Biochemist: The target is a STAS domain-containing protein from Peterkaempfera, possibly just one domain of it, and the binder is a nanobody.

Target sequence: MKTLLRRSAEPPEPVYQDGLLQVVRTGHTGRLALRGDVDASNVNRLAGVLSAEARRPADPQGGPGSLHLELSDLEFMDVGGCRLLVHTALALFGDGERRLVLHGLAPHLRRVMRVVGWDRTPGLDIVLDGPYGFPTPSAH

Starting nanobody: QVQLQESGGGLVQAGGSLRLSCAASGNISSDSVMGWYRQAPGKEREFVAAILSDDKTVYADSVKGRFTISRDNAKNTVYLQMNSLKPEDTAVYYCASIFDLYWGQGTQVTVSS

Structure prediction before any mutation:
């Protein structure tokens, strides 16, 4: 007598994939994992993916909520990708003060964002969870 | 190379209004996001307002409802209408091409009690 074990639900398909980048919804609407590389070859497509996800309802009877990006498997992102995240955060904040929450942003990208002042973008939250471990002390 | 020139600053009494202008020259990137920042003496530059490439607008909480950013693409000019001014709004106001990191020279706004 065999009992068929039901596998854990995994997202069946990425919401976007090319040779460099994979975007997967993790769990529920408004949470995406980015894996691989963001550069000029895919940044405009990624913009469309983020915009589309931002328009999806957070629950069946609610409007769109905040957008969460899991970036711990993001291996590379150029300055154009950083600009896209800032633009996305501004657009969300201008639409009901929604937030763009970045999880697992690599330390060197956090440094770049701080140097240019983009870490203080309205609506942008850079959280210090995920595989990069403990927060780095704030620079002054 | 982009050059930004602010104008329209000055001295105004609390409750008054000013309109700042920012004329841009040169090529602005296709994802052009223009904005205003301000810096009071001894403080770090802080965000005031931005207008996105699709004309959506974003404001800092401290100015929301009082300030309006707008753009005239034909004149390559961005405006900041500032109403109900408070002494706390006193600062040098800078126009910025946010992603290209170009800044104007600034225009002084002084709001007297």
């Amino acid at each position: 007598m065999k009992t068929l074990l039901r596998r854990s639900a995994e997202p069946p398909e990425p919401v976007y994939q090319d040779g460099l980048l994979q975007v997967v919804r993790t769990g529920h609407t408004g949470r995406l994992a980015l894996r691989g590389d963001v550069d000029a070859s895919n940044v405009n497509r990624l913009a469309g993916v983020l915009s589309a996800e931002a328009r999806r309802p957070a629950d069946p009877q609610g409007g769109p909520g905040s957008l969460h990006l899991e970036l711990s498997d993001l291996e590379f992102m150029d300055v154009g990708g950083c600009r896209l995240l800032v633009h996305t955060a501004l657009a969300l904040f201008g639409d009901g003060e929604r937030r763009l929450v970045l999880h697992g942003l690599a330390p060197h990208l956090r440094r770049v964002m701080r140097v240019v002042g983009w870490d203080r973008t309205p609506g942008l939250d850079i959280v210090l969870d995920g595989p990069y471990g403990f927060p780095t002390p704030s620079a002054h | 190379q982009v050059q930004l020139q602010e104008s329209g600053g000055g001295l105004v009494q609390a409750g008054g209004s000013l309109r700042l202008s920012c004329a841009a020259s040169g090529n602005i990137s296709s994802d052009s996001v223009m904005g205003w920042y301000r810096q009071a003496p001894g403080k770090e530059r802080e965000f005031v307002a931005a207008i996105l490439s699709d004309d959506k607008t974003v404001y800092a909480d401290s100015v929301k409802g009082r300030f309006t950013i707008s753009r005239d693409n034909a004149k390559n000019t961005v405006y900041l209408q500032m109403n109900s001014l408070k002494p706390e709004d006193t600062a040098v106001y800078y126009c910025a091409s946010i992603f290209d990191l170009y800044w104007g020279q600034g225009t002084q706004v002084t709001v007297s009690s």

Where is the site?

Structural biologist: It spans the target's helical residues R83, V86, H87, L90, F93, G94 and V116, and loop residues including E97, G117, W118, R120 and P122. Numbering is sequential along each chain, not an antibody scheme. All the structures and outcomes here are computed, and none is measured.

Biochemist: The first mutant is L52Q/F99Y/L101I. In CDR2, L52 rests on target L90 and A91. In CDR3, F99 contacts target R83, V86, H87 and W118, and L101 contacts V116 and W118. Which binds more tightly, mutant or start?

Structural biologist: The start, by a wide predicted margin, so it remains our working design. The mutant has no reliable pose. Polar groups at 52 and 99 may suit this greasy surface poorly, but the three substitutions can't be separated.

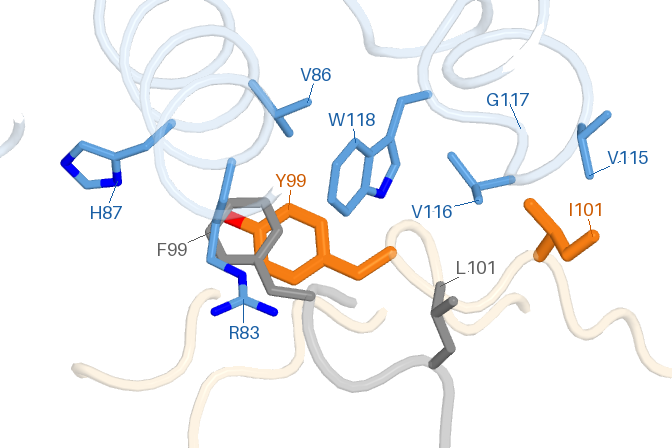
F99Y and L101I near target R83, V86, H87, V116 and W118, with old side chains gray, new ones orange and target residues blue. In every panel, a dashed line is a polar contact in that particular model; a bond that most other predictions lack is treated as absent in the text.

Biochemist: Is L52R/L101A, replacing those same two leucines, likely to hurt the interaction?

Structural biologist: Yes, badly, according to the prediction, and the binder can't be placed with confidence. A charge against target L90 is a plausible cause, though the alanine may contribute.

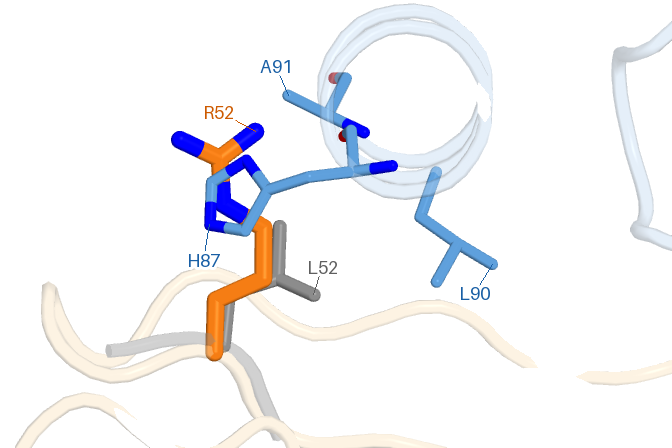
L52R overlaid on the earlier pose, near target H87, L90 and A91.

Biochemist: Suppose we swap in D31S/V58Q. D31 in CDR1 grazes target R83, and V58 in CDR2 lies on L90 and F93. An upgrade?

Structural biologist: No, a large predicted downgrade, with no trustworthy pose. Glutamine may be too polar for that patch, or losing an acid near R83 may matter.

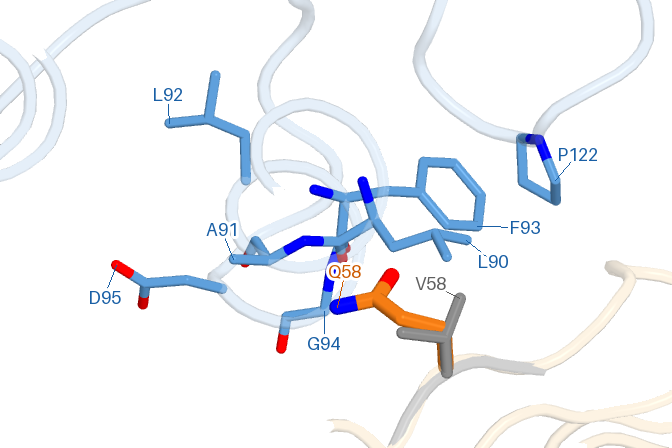
V58Q overlaid on the earlier pose, near target L90, F93 and G94.

Biochemist: V33 in CDR1 only brushes target H87 and L90. Is V33P likely to strengthen binding?

Structural biologist: Yes, it is predicted to, and it joins the working design. Proline settles against L90, and binder V58 gains contact with target G94. The ring probably offers a compact nonpolar surface while restraining the loop's backbone.

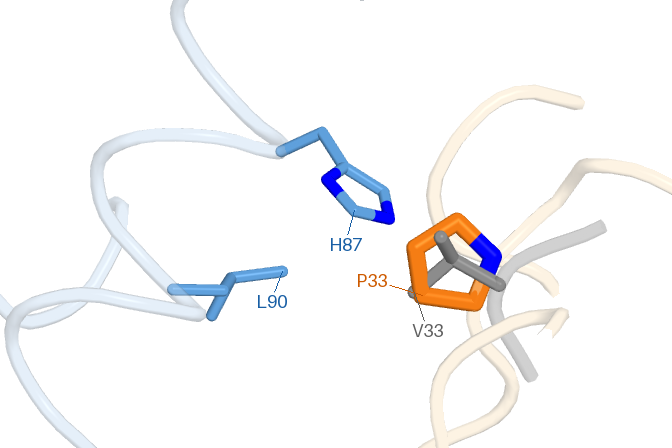
V33P beside target H87 and L90.

Biochemist: Now S32A/F99L/L101G. S32 has no lasting target contact. F99 lies against target R83, V86 and H87, its backbone hydrogen-bonding to R83, and L101 sits on V116 and W118. Does the mutant or the working design bind more tightly?

Structural biologist: The mutant, by a large predicted margin, so all three carry forward. A32 still makes no steady contact. L99 keeps those interactions and adds target L90, while G101 hardly touches its neighbours. Binder I98 also reaches L90, framework Y37 meets target R120, and W103 hydrogen-bonds to the backbone of target V116. Binder L52 loses A91, and V58 loses G94. Less bulk in CDR3 may let the nanobody seat better, though this mutant alone can't apportion credit.

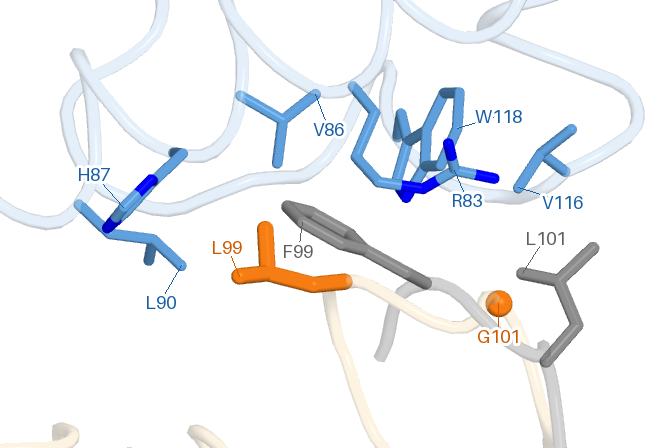
F99L and L101G near target R83, V86, H87, L90, V116 and W118.

Biochemist: In CDR2, D54 has no steady contact and Y59 skims target E97. Would D54P/Y59W hurt?

Structural biologist: No, it is expected to help, and both enter the working design. P54 stays clear of the target, W59 skims F93 and E97, and binder K56 now rests on target G94. These modest changes don't clearly explain the gain; the loop may be better shaped.

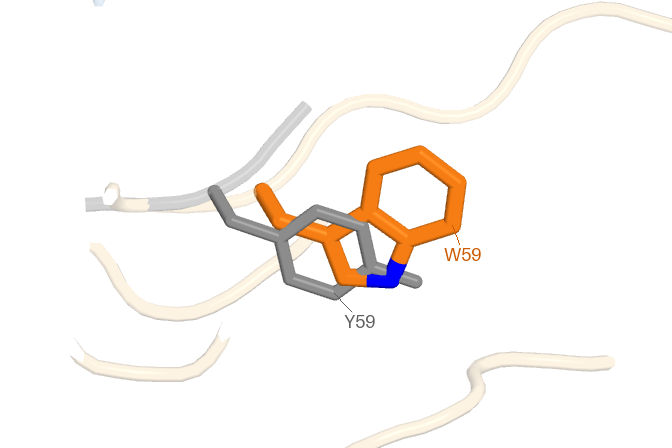
Y59W, with no target residue close enough to be drawn.

Biochemist: L52 now lies just on target L90. Would L52M be an upgrade?

Structural biologist: No, a predicted downgrade. Methionine touches L90 too, so the contacts don't explain it. Perhaps branched leucine fits more snugly than a flexible, straight chain.

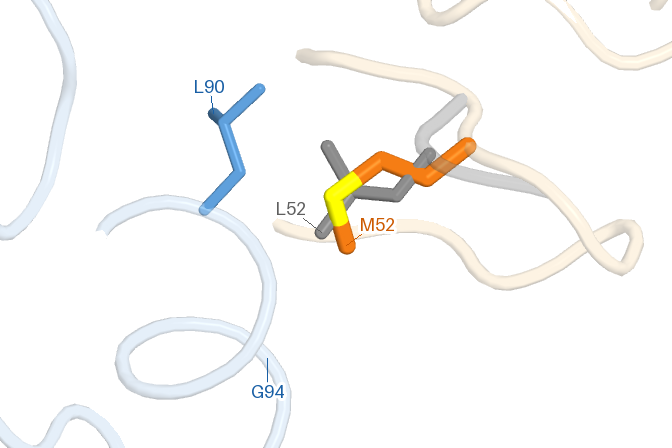
L52M near target L90 and G94, with the old binder overlaid on the new pose.

Biochemist: I98 contacts target L90 and its backbone hydrogen-bonds to W118, while G101 grazes V116 and W118. Is I98F/G101N likely to strengthen binding?

Structural biologist: No, predicted binding is far weaker, and the pose is uncertain. Both substitutions add bulk to CDR3, so either might crowd the interface.

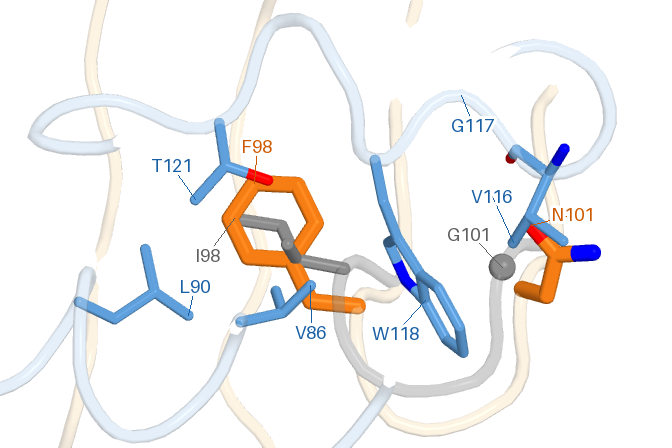
I98F and G101N overlaid on the earlier pose, near target V86, L90, V116 and W118.

Biochemist: Take P33E/L52T/W59Y. P33 and L52 both lean on target L90, and W59 lightly touches F93 and E97. How does it compare with the working design?

Structural biologist: The working design is predicted to bind much more tightly, and the mutant has no dependable pose. An acid and a small polar residue probably make poor partners for L90, though neither is isolated here.

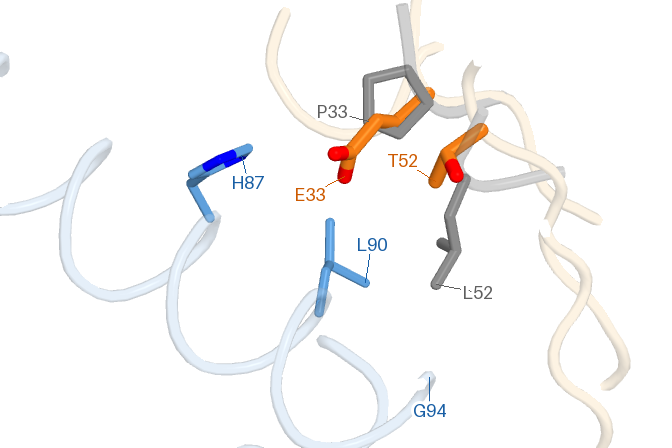
P33E and L52T near target H87, L90 and G94.

Biochemist: Is P33V/W59Y, restoring the starting residues at two of those positions, likely to hurt?

Structural biologist: Yes, the prediction is weaker binding. Y59 makes the same light contacts as tryptophan, but V33 only brushes target L90, and binder I98 loses it. Looser packing around L90 seems the likelier cause.

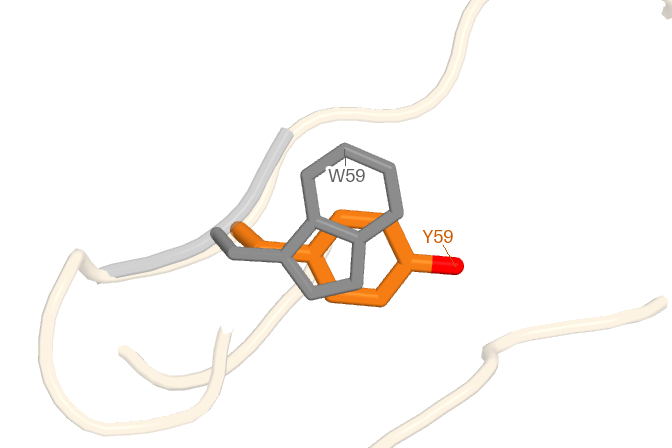
W59Y, with no target residue near enough to appear.

Biochemist: Suppose we use P33I/L52F/I98F. All three current residues touch target L90. Is that an upgrade?

Structural biologist: No, a steep predicted downgrade, without a credible pose. The replacements are all hydrophobic but larger, which suggests that shape matters as well as greasiness.

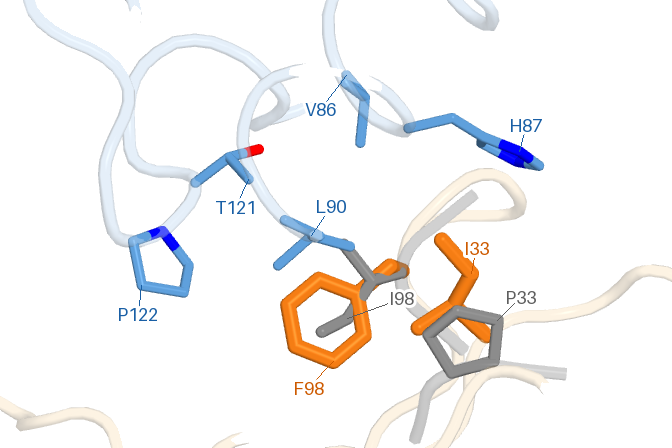
I98F and P33I near target V86, H87, L90 and P122.

Biochemist: P33V/W59Y/G101L repeats the earlier pair and also replaces the glycine skimming target V116 and W118. Is it likely to strengthen binding?

Structural biologist: No, it is predicted to weaken it greatly. L101 does pack against V116 and W118, but V33 only grazes H87 and L90, and Y59 grazes F93. Binder Y37 loses target R120, I98 loses L90, and K56 loses its hydrogen bond to the G94 backbone. As the pair alone costs less, leucine seems to add to the damage.

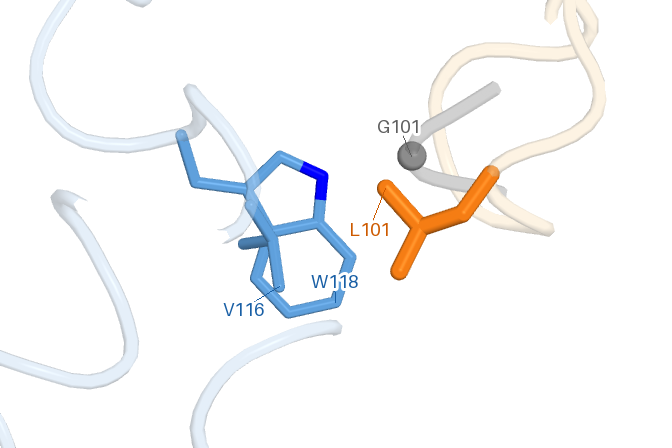
G101L beside target V116 and W118.

Biochemist: In V58P/L99H, V58 currently sits on target F93, and L99 on R83, V86, H87 and L90. Which binds more tightly, this or the working design?

Structural biologist: The working design, by far, in the prediction. No convincing pose emerges for the mutant. Histidine may be too polar for V86 and L90, or proline may distort the backbone at 58.

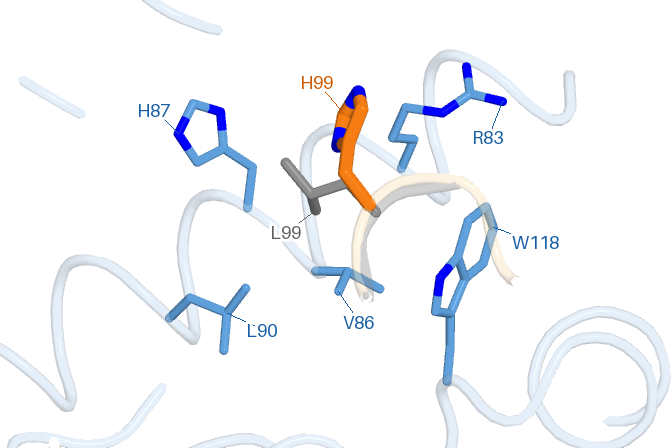
L99H overlaid on the earlier pose, near target R83, V86, H87 and L90.

Biochemist: Does G101L alone hurt, replacing that light touch on target V116 and W118?

Structural biologist: Yes, it is expected to. Leucine packs on both, but binder W103 loses contact with target G117. So glycine itself contributes, perhaps by leaving room or allowing a backbone shape that leucine resists. A locally closer contact needn't improve the whole interface.

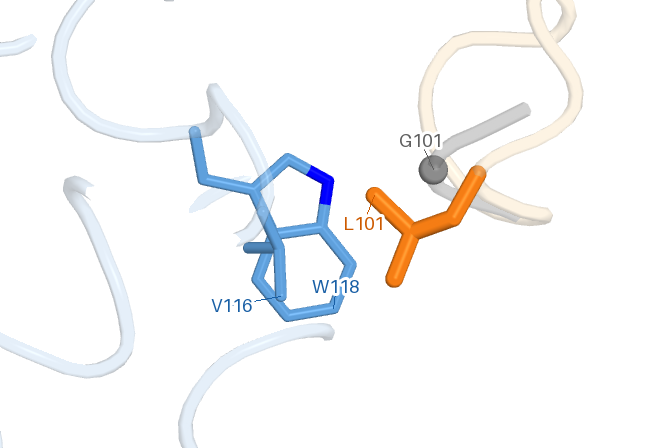
The single substitution G101L near target V116 and W118.

Biochemist: Would V58L/L99R be an upgrade? It changes the valine on target F93 and the leucine lying across R83, V86, H87 and L90.

Structural biologist: No, a major predicted downgrade, with the placement left unresolved. Arginine would bring positive charge near target R83 and onto nonpolar residues, although the larger leucine at 58 could also interfere.

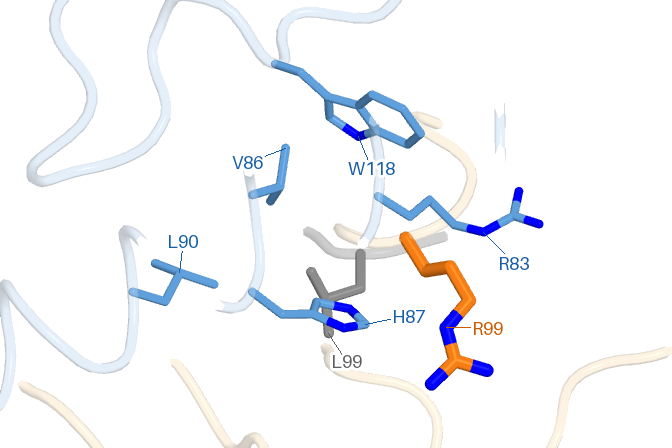
L99R near target R83, V86, H87 and L90.

Biochemist: Is P33V by itself, exchanging the proline on target L90, likely to strengthen binding?

Structural biologist: No, the predicted binding is weaker. Valine makes only glancing contact with L90, and binder I98 and L99 both lose it. That agrees with the earlier gain from proline and suggests it helps seat CDR3 as well.

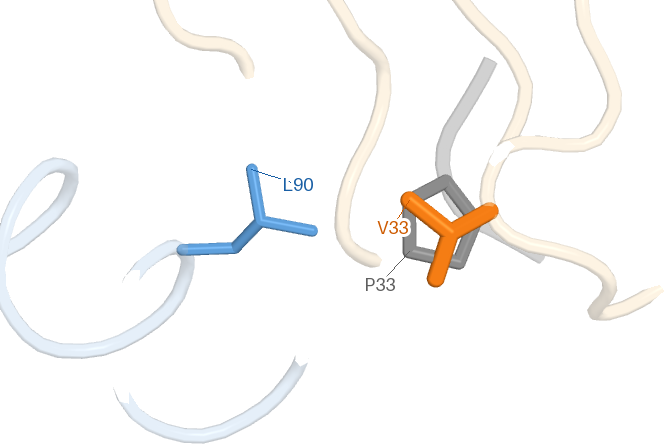
P33V beside target L90.

Biochemist: Consider P33R/L52G/L99S. All three current residues meet target L90, and L99 also covers R83, V86 and H87. How does it compare?

Structural biologist: The working design is predicted to bind far more tightly, and the mutant can't be reliably positioned. Adding a charge while removing two leucines probably dismantles the nonpolar cluster around L90.

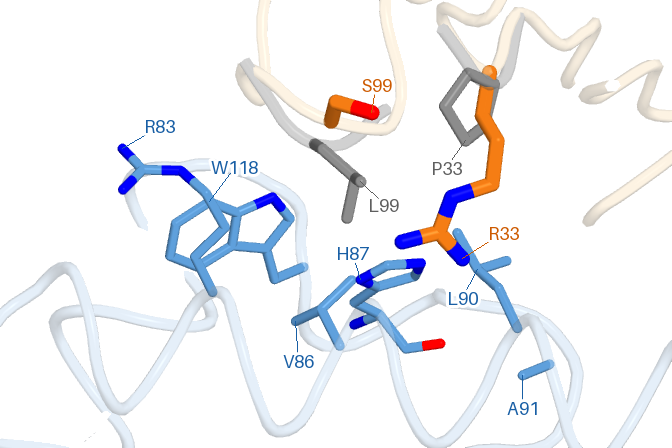
L99S and P33R overlaid on the earlier pose, near target R83, V86, H87 and L90.

Biochemist: Which design is best overall?

Structural biologist: The working design, carrying S32A/V33P/D54P/Y59W/F99L/L101G. It is predicted to bind far better than the start, with a confidently modelled interface.

Final nanobody: QVQLQESGGGLVQAGGSLRLSCAASGNISSDAPMGWYRQAPGKEREFVAAILSPDKTVWADSVKGRFTISRDNAKNTVYLQMNSLKPEDTAVYYCASILDGYWGQGTQVTVSS

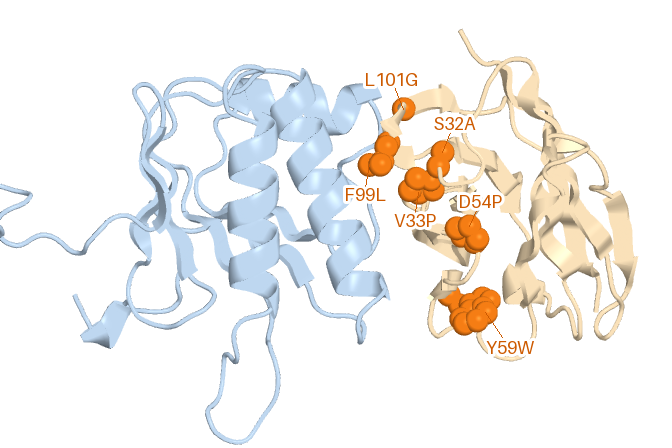
The final complex, with the target pale blue, the binder pale orange and side chains that differ from the start as orange spheres.

Biochemist: What does this target want from a binder?

Structural biologist: The predictions favor compact nonpolar side chains around target L90: proline at binder position 33, leucine at 52 and 99, and isoleucine at 98, with valine at 58 on target F93. They favor glycine over leucine at 101. Single substitutions support the choices at 33, 52 and 101; the rest are inferred from combinations, and P54 and W59 help as a pair.

Around that core, the backbones of binder I98 and L99 hydrogen-bond to target W118 and R83, while K56 and W103 hydrogen-bond to the backbones of target G94 and V116. Framework Y37 and E44 lie against target R120, and F47 against P122. Binder K64 forms a salt bridge with target E97, despite the like charge of binder D61 nearby.

The predictions argue against charged or polar side chains in the L90 cluster, against enlarging its residues to aromatics, and against extra bulk at 101.